The starting design is a nanobody set against a killer toxin Kp4 domain-containing protein. All structures and binding effects here are computed rather than measured, and may be mistaken.

Target sequence: MHYALAISALLSTASALGINCRGSGFCNINNASLNDVLTQAKQLVARGQGDHFWPEHVQIACASGQYGSICAFFQNGASGTTTRAIDLIQGIIDHGCTQCGSIPTNPGNNVDSGELTVNYVQNPCCNGNCYCPV

Starting nanobody, numbered sequentially along the chain: EVQLVESGGGLVQPGGSLTLSCAASGSISGIYAVAWYRQAPGKKRELVAGIITDGRTFYMDSVKGRFTISRDNAKNSVYLQMNSLRAEDTAVYYCTALKSSRNLPSGVEYWGQGTLVTVSS

Structure prediction before any mutation:
């Protein structure tokens, strides 16, 4: 009686991932705050950089934790302005994430078609809780 | 590409000890962090311990004082010494490595296939 597993495997080949709190496994123990990333992104607006355009993989704002930094950036083909990034970071926080997360940038709720992510990075754009140079 | 091979899992009584090993091979230049995760049946995968290239180590609260992570650069290996094992430590343990990438700020994450640790009377 070997039945349902083969069918389930076929049906799950194109699983879409929407808003999520995933990231590097270091996110939890690093314990840097998504709210602090949002605060730093908002400082870019305060400095007149709300319309600044951020290409894919260019870090926007960071928060530090015990073992390094989490930073916000667009990936999977996405890009956008500081104000767009702020809305998206707020969306990750509203979803219930505290340390890392990702949100789709396009309709269809699929991060593979573009996302804003906040995640642990090896080389943050700046030290501490900070916004990245424009 | 990076290959990670875990070993050292097995059956142990509560209070016992095990040493897990993670050997890295392939294009290992640029690995900047190595970590152990575990996943018990029906539970989310959770980070257990990690080590960064600058030598700093970190542990989840429930294993602090019981588990020790260490690195042997000559053997391209990372070890997890697990002491005072408890039933709740029963899980498949995975080694992971974060490798730097020119284009990806968080780099690329590689996973081993896992080694089972069972703590049972």
């Amino acid at each position: 009686m070997h039945y349902a597993l083969a069918i389930s495997a076929l049906l799950s080949t194109a699983s879409a991932l929407g808003i999520n709190c995933r990231g590097s496994g270091f996110c939890n123990i690093n314990n840097a705050s998504l709210n602090d990333v949002l605060t730093q992104a908002k400082q870019l607006v305060a400095r007149g950089q709300g319309d600044h355009f951020w290409p894919e993989h260019v870090q926007i704002a960071c928060a530090s934790g015990q073992y390094g930094s989490i930073c916000a950036f667009f990936q999977n083909g996405a890009s956008g302005t500081t104000t767009r990034a702020i809305d998206l970071i707020q969306g990750i926080i509203d979803h219930g994430c505290t340390q890392c997360g990702s949100i789709p940038t396009n309709p269809g709720n699929n991060v593979d078609s573009g996302e804003l992510t906040v995640n642990y990075v090896q080389n943050p754009c700046c030290n501490g809780n900070c916004y990245c140079p424009v | 590409e990076v290959q990670l091979v875990e070993s050292g899992g097995g059956l142990v009584q509560p209070g016992g000890s095990l040493t897990l090993s993670c050997a890295a091979s392939g294009s290992i230049s640029g690995i900047y962090a190595v970590a152990w995760y575990r996943q018990a049946p029906g539970k989310k995968r959770e980070l257990v311990a990690g080590i960064i290239t600058d030598g700093r180590t970190f542990y989840m609260d429930s294993v602090k004082g019981r588990f020790t992570i260490s690195r042997d650069n000559a053997k391209n290996s990372v070890y997890l010494q697990m002491n005072s094992l408890r039933a709740e430590d029963t899980a498949v343990y995975y080694c992971t490595a974060l490798k730097s990438s020119r284009n990806l700020p968080s780099g690329v994450e590689y996973w081993g296939q896992g080694t089972l640790v069972t703590v049972s009377s």

The binder covers two patches. At the first, its Ala33 and Leu98 meet target Phe26, Leu47 meets target Ile29, and Phe58 spans both and reaches target Tyr67. Binder Tyr37 hydrogen-bonds to the backbone of target Gly25.

At the second, CDR3 lies across target His57, Phe73 and the stretch from Asn119 to Gln122. Binder Pro105 pairs backbone to backbone with target Gln122, and binder Ser106 adds hydrogen bonds alongside. Each step edits the template, meaning the best design so far.

## Step 1: Ile52→Trp

Binder Ile52, in CDR2, only grazes target Tyr67 and Tyr120. Due to Ile52→Trp, the predicted interaction is reinforced, and this becomes the template.

The indole lies against target Phe26 and Tyr67 and hydrogen-bonds to Tyr120, probably filling an aromatic recess that isoleucine left open. The pose shifts: binder Arg56 gains a hydrogen bond to the target Tyr67 backbone, while binder Phe58 leaves Phe26.

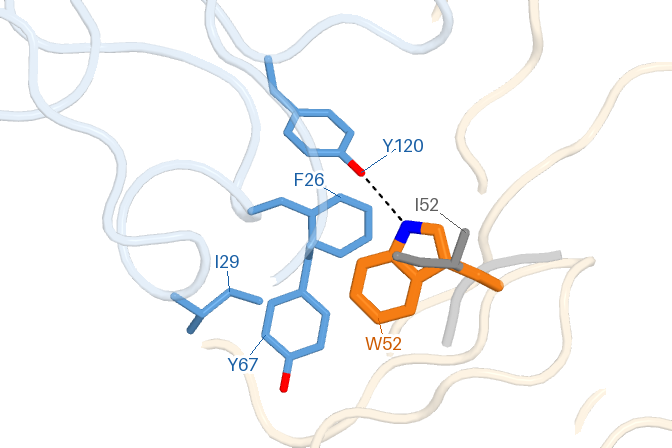
Ile52→Trp, with the old side chain gray, the new one orange, and target Phe26, Ile29, Tyr67 and Tyr120 blue. These views use one predicted model apiece and draw its polar contacts as dashes; some don't hold up in repeat predictions, and the text doesn't count them.

## Step 2: Thr57→Leu

Binder Thr57 just brushes target Tyr67. When Thr57→Leu is introduced, the modelled complex is about as tight, and the template stands. Leucine also only brushes Tyr67, suggesting that this side chain contributes little here.

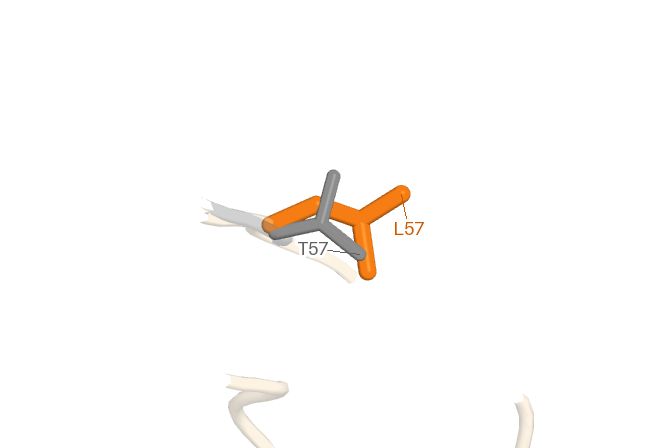
Thr57→Leu, with no target residue close enough to be drawn.

## Step 3: Arg56→Val

Binder Arg56 rests against target Tyr67 and hydrogen-bonds to its backbone. Predicted affinity for the Arg56→Val variant stays about the same, so arginine remains. Valine keeps the packing without the hydrogen bond, which therefore seems dispensable.

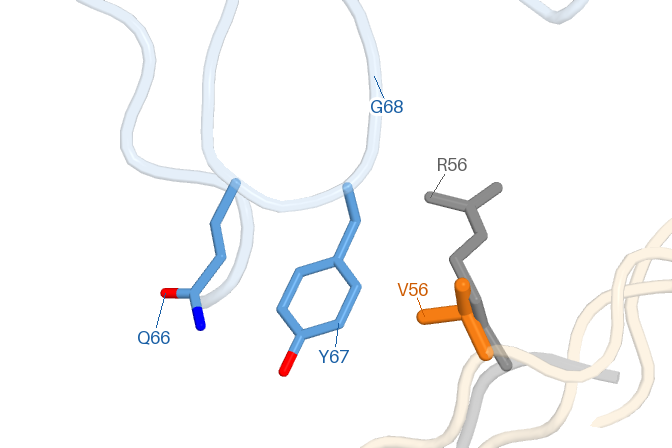
Arg56→Val beside target Gln66, Tyr67 and Gly68.

## Step 4: Tyr32→Asn, Arg56→Phe, Ser106→Asp

Binder Tyr32 touches target Gln122, Arg56 holds target Tyr67, and Ser106 hydrogen-bonds to target Asn119 and the Tyr120 backbone. With these edits, expected binding goes down sharply, and none is kept.

No reliable pose emerges, so contacts cannot explain the loss. Burying aspartate's charge may be costly, but its effect cannot be separated from the others.

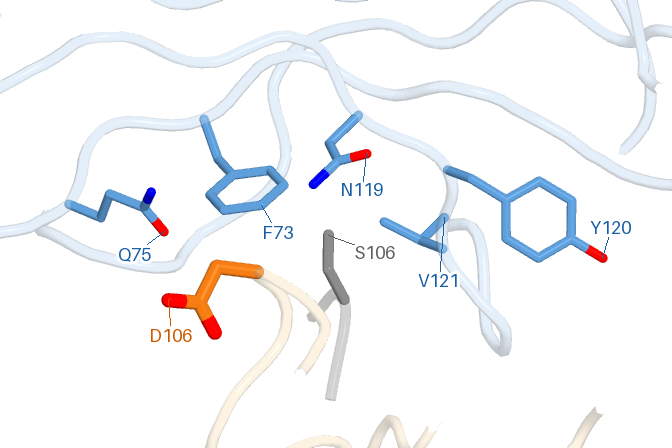
Ser106→Asp among target Phe73, Gln75, Asn119, Tyr120 and Val121.

## Step 5: Ala33→Ile, Ser100→Ile, Val108→Ile

Binder Ala33 touches target Phe26, Ser100 scarcely reaches target Gln122, and Val108 has no consistent partner. The computed result for the trio is tighter binding, and all three enter the template.

Ile33 meets target Phe26 and Tyr120, Ile100 lies along target Gln122, and Ile108 still makes no steady contact. As the pose shifts, the binder's Ser101 backbone gains a hydrogen bond to Gln122, while its Ala35 leaves Phe26 and its Arg56 releases target Tyr67. Better filling at 33 and 100 is plausible, though no edit is isolated.

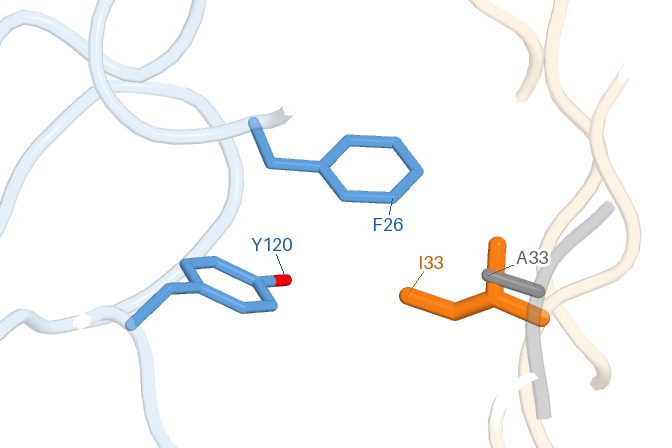
Ala33→Ile beside target Phe26 and Tyr120.

## Step 6: Ser101→Arg

Binder Ser101 hydrogen-bonds to target Gln122 through its backbone. Due to Ser101→Arg, the modelled interaction is undermined, and serine stays.

That bond survives, but binder Tyr37 loses its packing against target Gly25, Asn103 its bond to target His57, and Pro105 its contact with target Val121. Arginine may disturb the loop's seating while adding no contact of its own.

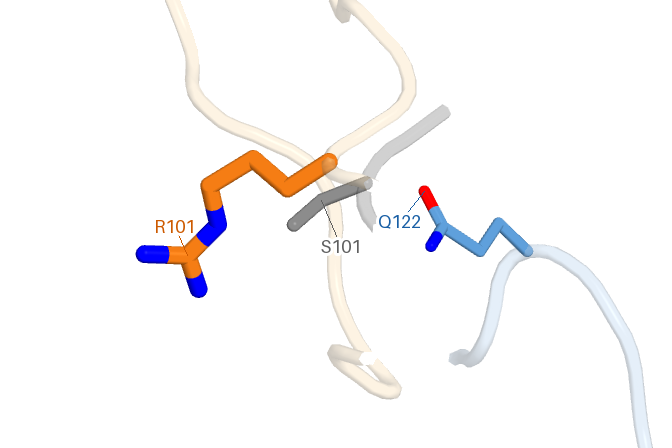
Ser101→Arg beside target Gln122.

## Step 7: Trp52→Phe, Ile100→Pro, Arg102→Thr

Binder Trp52 engages target Phe26, Tyr67 and Tyr120, Ile100 touches target Gln122, and Arg102 has no steady partner. When these edits are introduced, the predicted complex is far weaker, and the template stands.

Phe52 retains only Tyr67. Pro100 still touches Gln122, and Thr102 remains unengaged. The binder's Ser101 bond to Gln122 disappears, as does Pro105's contact with target Gln59, although binder Phe58 picks up Phe26 and binder Leu98 picks up Gln122. Losing the indole and constraining CDR3 could both contribute.

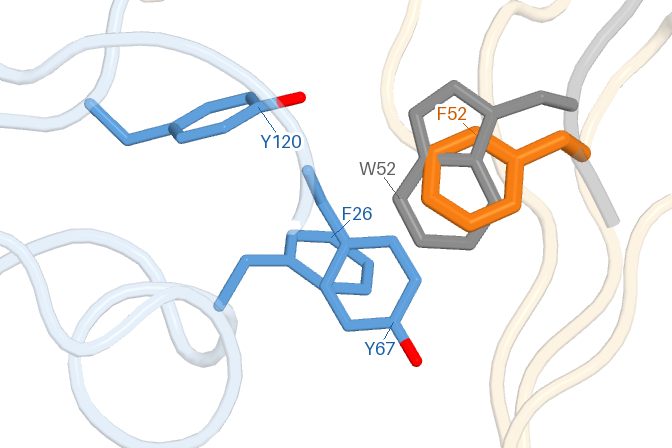
Trp52→Phe among target Phe26, Tyr67 and Tyr120.

## Step 8: Ile100→Gln, Leu104→Gln, Pro105→Phe

Binder Ile100 touches target Gln122, and Leu104 touches target His57. Pro105 nestles among target His57, Gln59, Phe73 and Val121 while bonding to the Gln122 backbone. Predicted affinity for this variant falls steeply, and it is set aside.

Gln100 keeps its partner, but Gln104 disengages and Phe105 retains only His57 and Phe73. Backbone hydrogen bonds from binder residues 101, 103 and 105 all go. Phenylalanine may be too bulky for proline's niche, though the glutamines could share the blame.

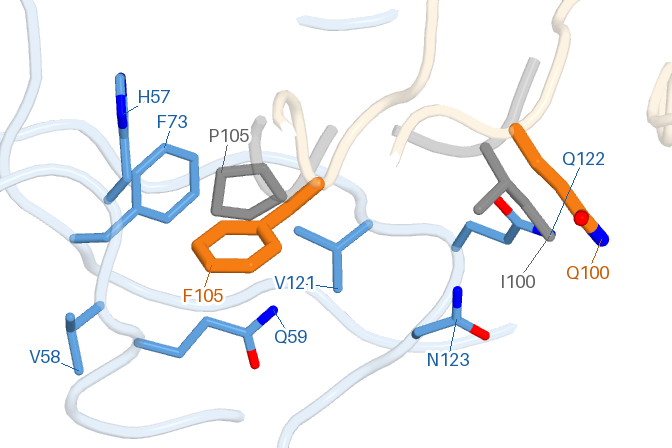
Pro105→Phe and Ile100→Gln near target His57, Gln59, Phe73, Val121 and Gln122.

## Step 9: Trp52→Phe, Leu98→Pro, Lys99→Asn

Binder Trp52 occupies the aromatic recess, Leu98 touches target Phe26, and Lys99 skims target Gln122. For this combination, predicted binding goes down a long way, leaving the template unchanged.

The binder cannot be placed with confidence. Besides the missing indole, proline at 98 could distort the base of CDR3, but there are no contacts to confirm this.

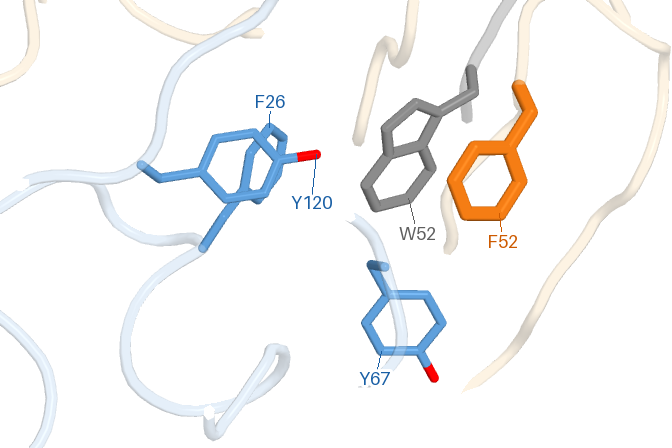
Trp52→Phe beside target Phe26, Tyr67 and Tyr120.

## Step 10: Asn103→Lys, Ser106→Pro

The backbone of binder Asn103 hydrogen-bonds to target His57, and Ser106 bonds to target Asn119 and Tyr120. Computed binding for the pair is much weaker, and neither is kept.

The pose is too uncertain to interpret. Proline removes both a hydroxyl and a backbone NH and may overconstrain the loop next to Pro105, although lysine could also matter.

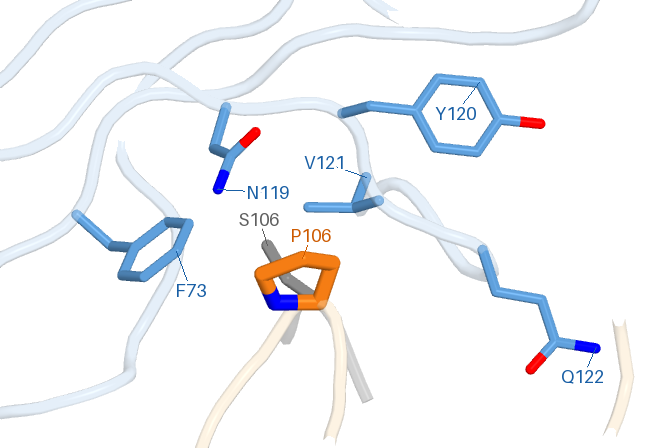
Ser106→Pro with target Phe73 and Asn119 through Gln122.

## Step 11: Phe58→Thr, Ile100→Leu

Binder Phe58 bridges target Ile29 and Tyr67, while Ile100 lies along target Gln122. Due to these edits, the predicted interaction is severely undermined, and the template stands.

There is no dependable structure to inspect. Removing the bridging ring is chemically the larger change, but leucine's different branching is not tested alone.

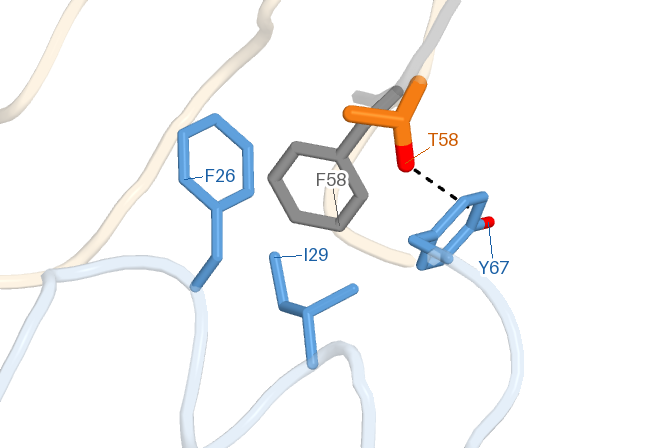
Phe58→Thr near target Phe26, Ile29 and Tyr67.

## Step 12: Trp52→Ser, Gly107→Thr

Binder Trp52 contacts target Phe26, Tyr67 and Tyr120, whereas Gly107 hardly reaches target Gln122. When both edits are introduced, the modelled complex is far weaker, and they are dropped.

No clear binding mode results. Serine would presumably leave the recess empty, and threonine may resist a backbone shape that glycine allows.

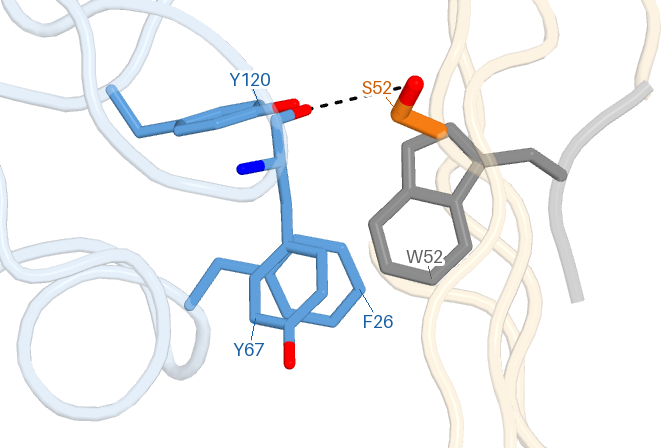
Trp52→Ser among target Phe26, Tyr67 and Tyr120.

## Step 13: Lys99→Pro, Ser106→Pro

Binder Lys99 grazes target Gln122, and Ser106 bonds to target Asn119 and Tyr120. Predicted affinity for the double proline variant goes down greatly, so the template stays.

Again the placement is unreliable. Two added prolines may keep CDR3 from adopting its binding shape. Both variants carrying Pro106 fare badly, but neither isolates it.

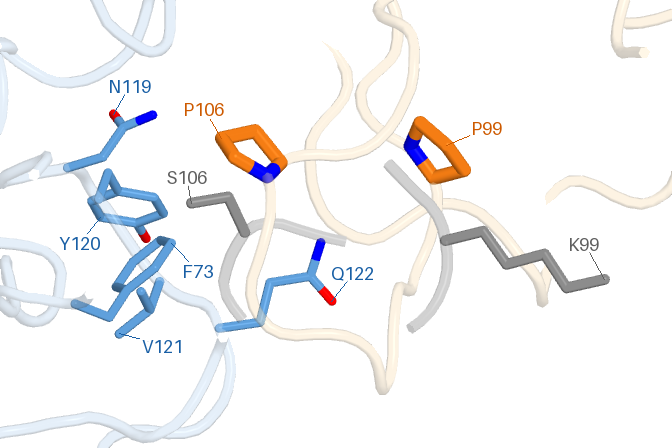
Ser106→Pro and Lys99→Pro with target Phe73 and Asn119 through Gln122.

## Step 14: Ile100→Lys, Pro105→Val

Binder Ile100 touches target Gln122, and Pro105 fills its niche by target His57 and Phe73. With this pair, expected binding goes down, and neither is carried forward.

Val105 preserves proline's contacts and adds a backbone hydrogen bond to Gln122. Lys100 keeps Gln122 and bonds to target Asn123. Binder Arg56 regains its bond to target Tyr67, while binder Leu104 leaves His57. These contacts do not readily explain the decline; lost rigidity or the cost of desolvating lysine might.

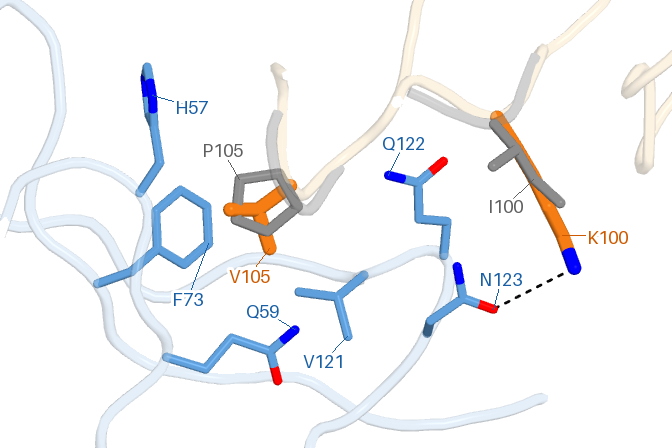
Pro105→Val and Ile100→Lys with target His57, Gln59, Phe73 and Val121 through Asn123.

## Step 15: Thr57→Leu, Ser106→Leu

Binder Thr57 brushes target Tyr67, and Ser106 hydrogen-bonds to target Asn119 and Tyr120. The computed result for the two leucines is tighter binding, and both join the template.

Leu106 trades serine's hydrogen bonds for packing against target Phe73 and Asn119. The Leu57 backbone bonds to Tyr67, which binder Arg56 also re-engages. The binder loses Tyr37's packing against target Gly25, Asn103's bond to target His57 and Pro105's contact with target Val121. The same losses occur in step 6, so alone they probably do not decide the outcome.

Since Thr57→Leu is neutral in step 2, nonpolar contact at 106 is the likelier source of the gain, but that earlier template differs.

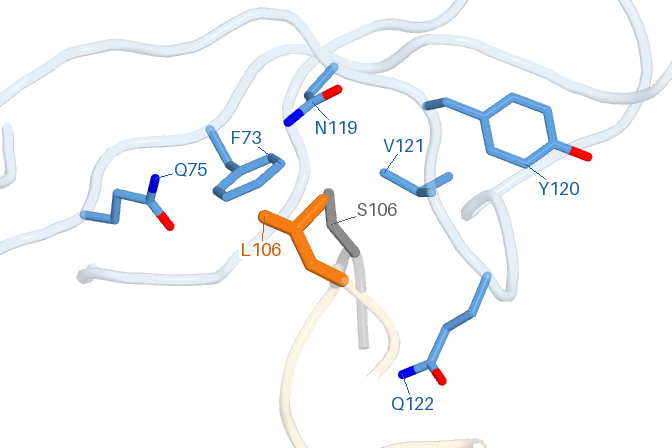
Ser106→Leu with target Phe73, Gln75 and Asn119 through Gln122.

## The resulting design

The best design comes from step 15 and carries Ala33→Ile, Ile52→Trp, Thr57→Leu, Ser100→Ile, Ser106→Leu and Val108→Ile. It is predicted to bind far better than the start, with a confidently modelled interface.

Final sequence: EVQLVESGGGLVQPGGSLTLSCAASGSISGIYIVAWYRQAPGKKRELVAGIWTDGRLFYMDSVKGRFTISRDNAKNSVYLQMNSLRAEDTAVYYCTALKISRNLPLGIEYWGQGTLVTVSS

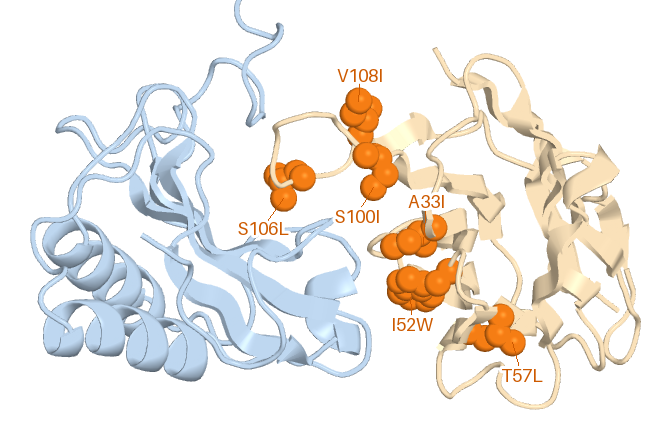
The whole final complex, with the target pale blue, the binder pale orange, and side chains that differ from the start as orange spheres.

## What this target wants

Around target Phe26, Ile29, Tyr67 and Tyr120, the predictions favor aromatic and aliphatic side chains. The clearest case is binder Trp52, which offers both a broad ring and a hydrogen-bond donor. Binder Ile33, Ala35, Leu47, Phe58 and Leu98 complete that surface, while positions 56 and 57 appear more tolerant.

Along target His57, Phe73 and Asn119 through Gln122, they favor a CDR3 with compact Pro105 flanked by leucines, and Ile100 nearby. The loop's backbone supplies the hydrogen bonds to Gln122, so these side chains can be nonpolar.

The predictions disfavor arginine at binder position 101. On the less direct evidence of combined edits, they also discourage shrinking 52 or 58, replacing Pro105, placing aspartate at 106 and adding prolines to CDR3. Extra hydrogen bonds alone do not ensure better predicted binding.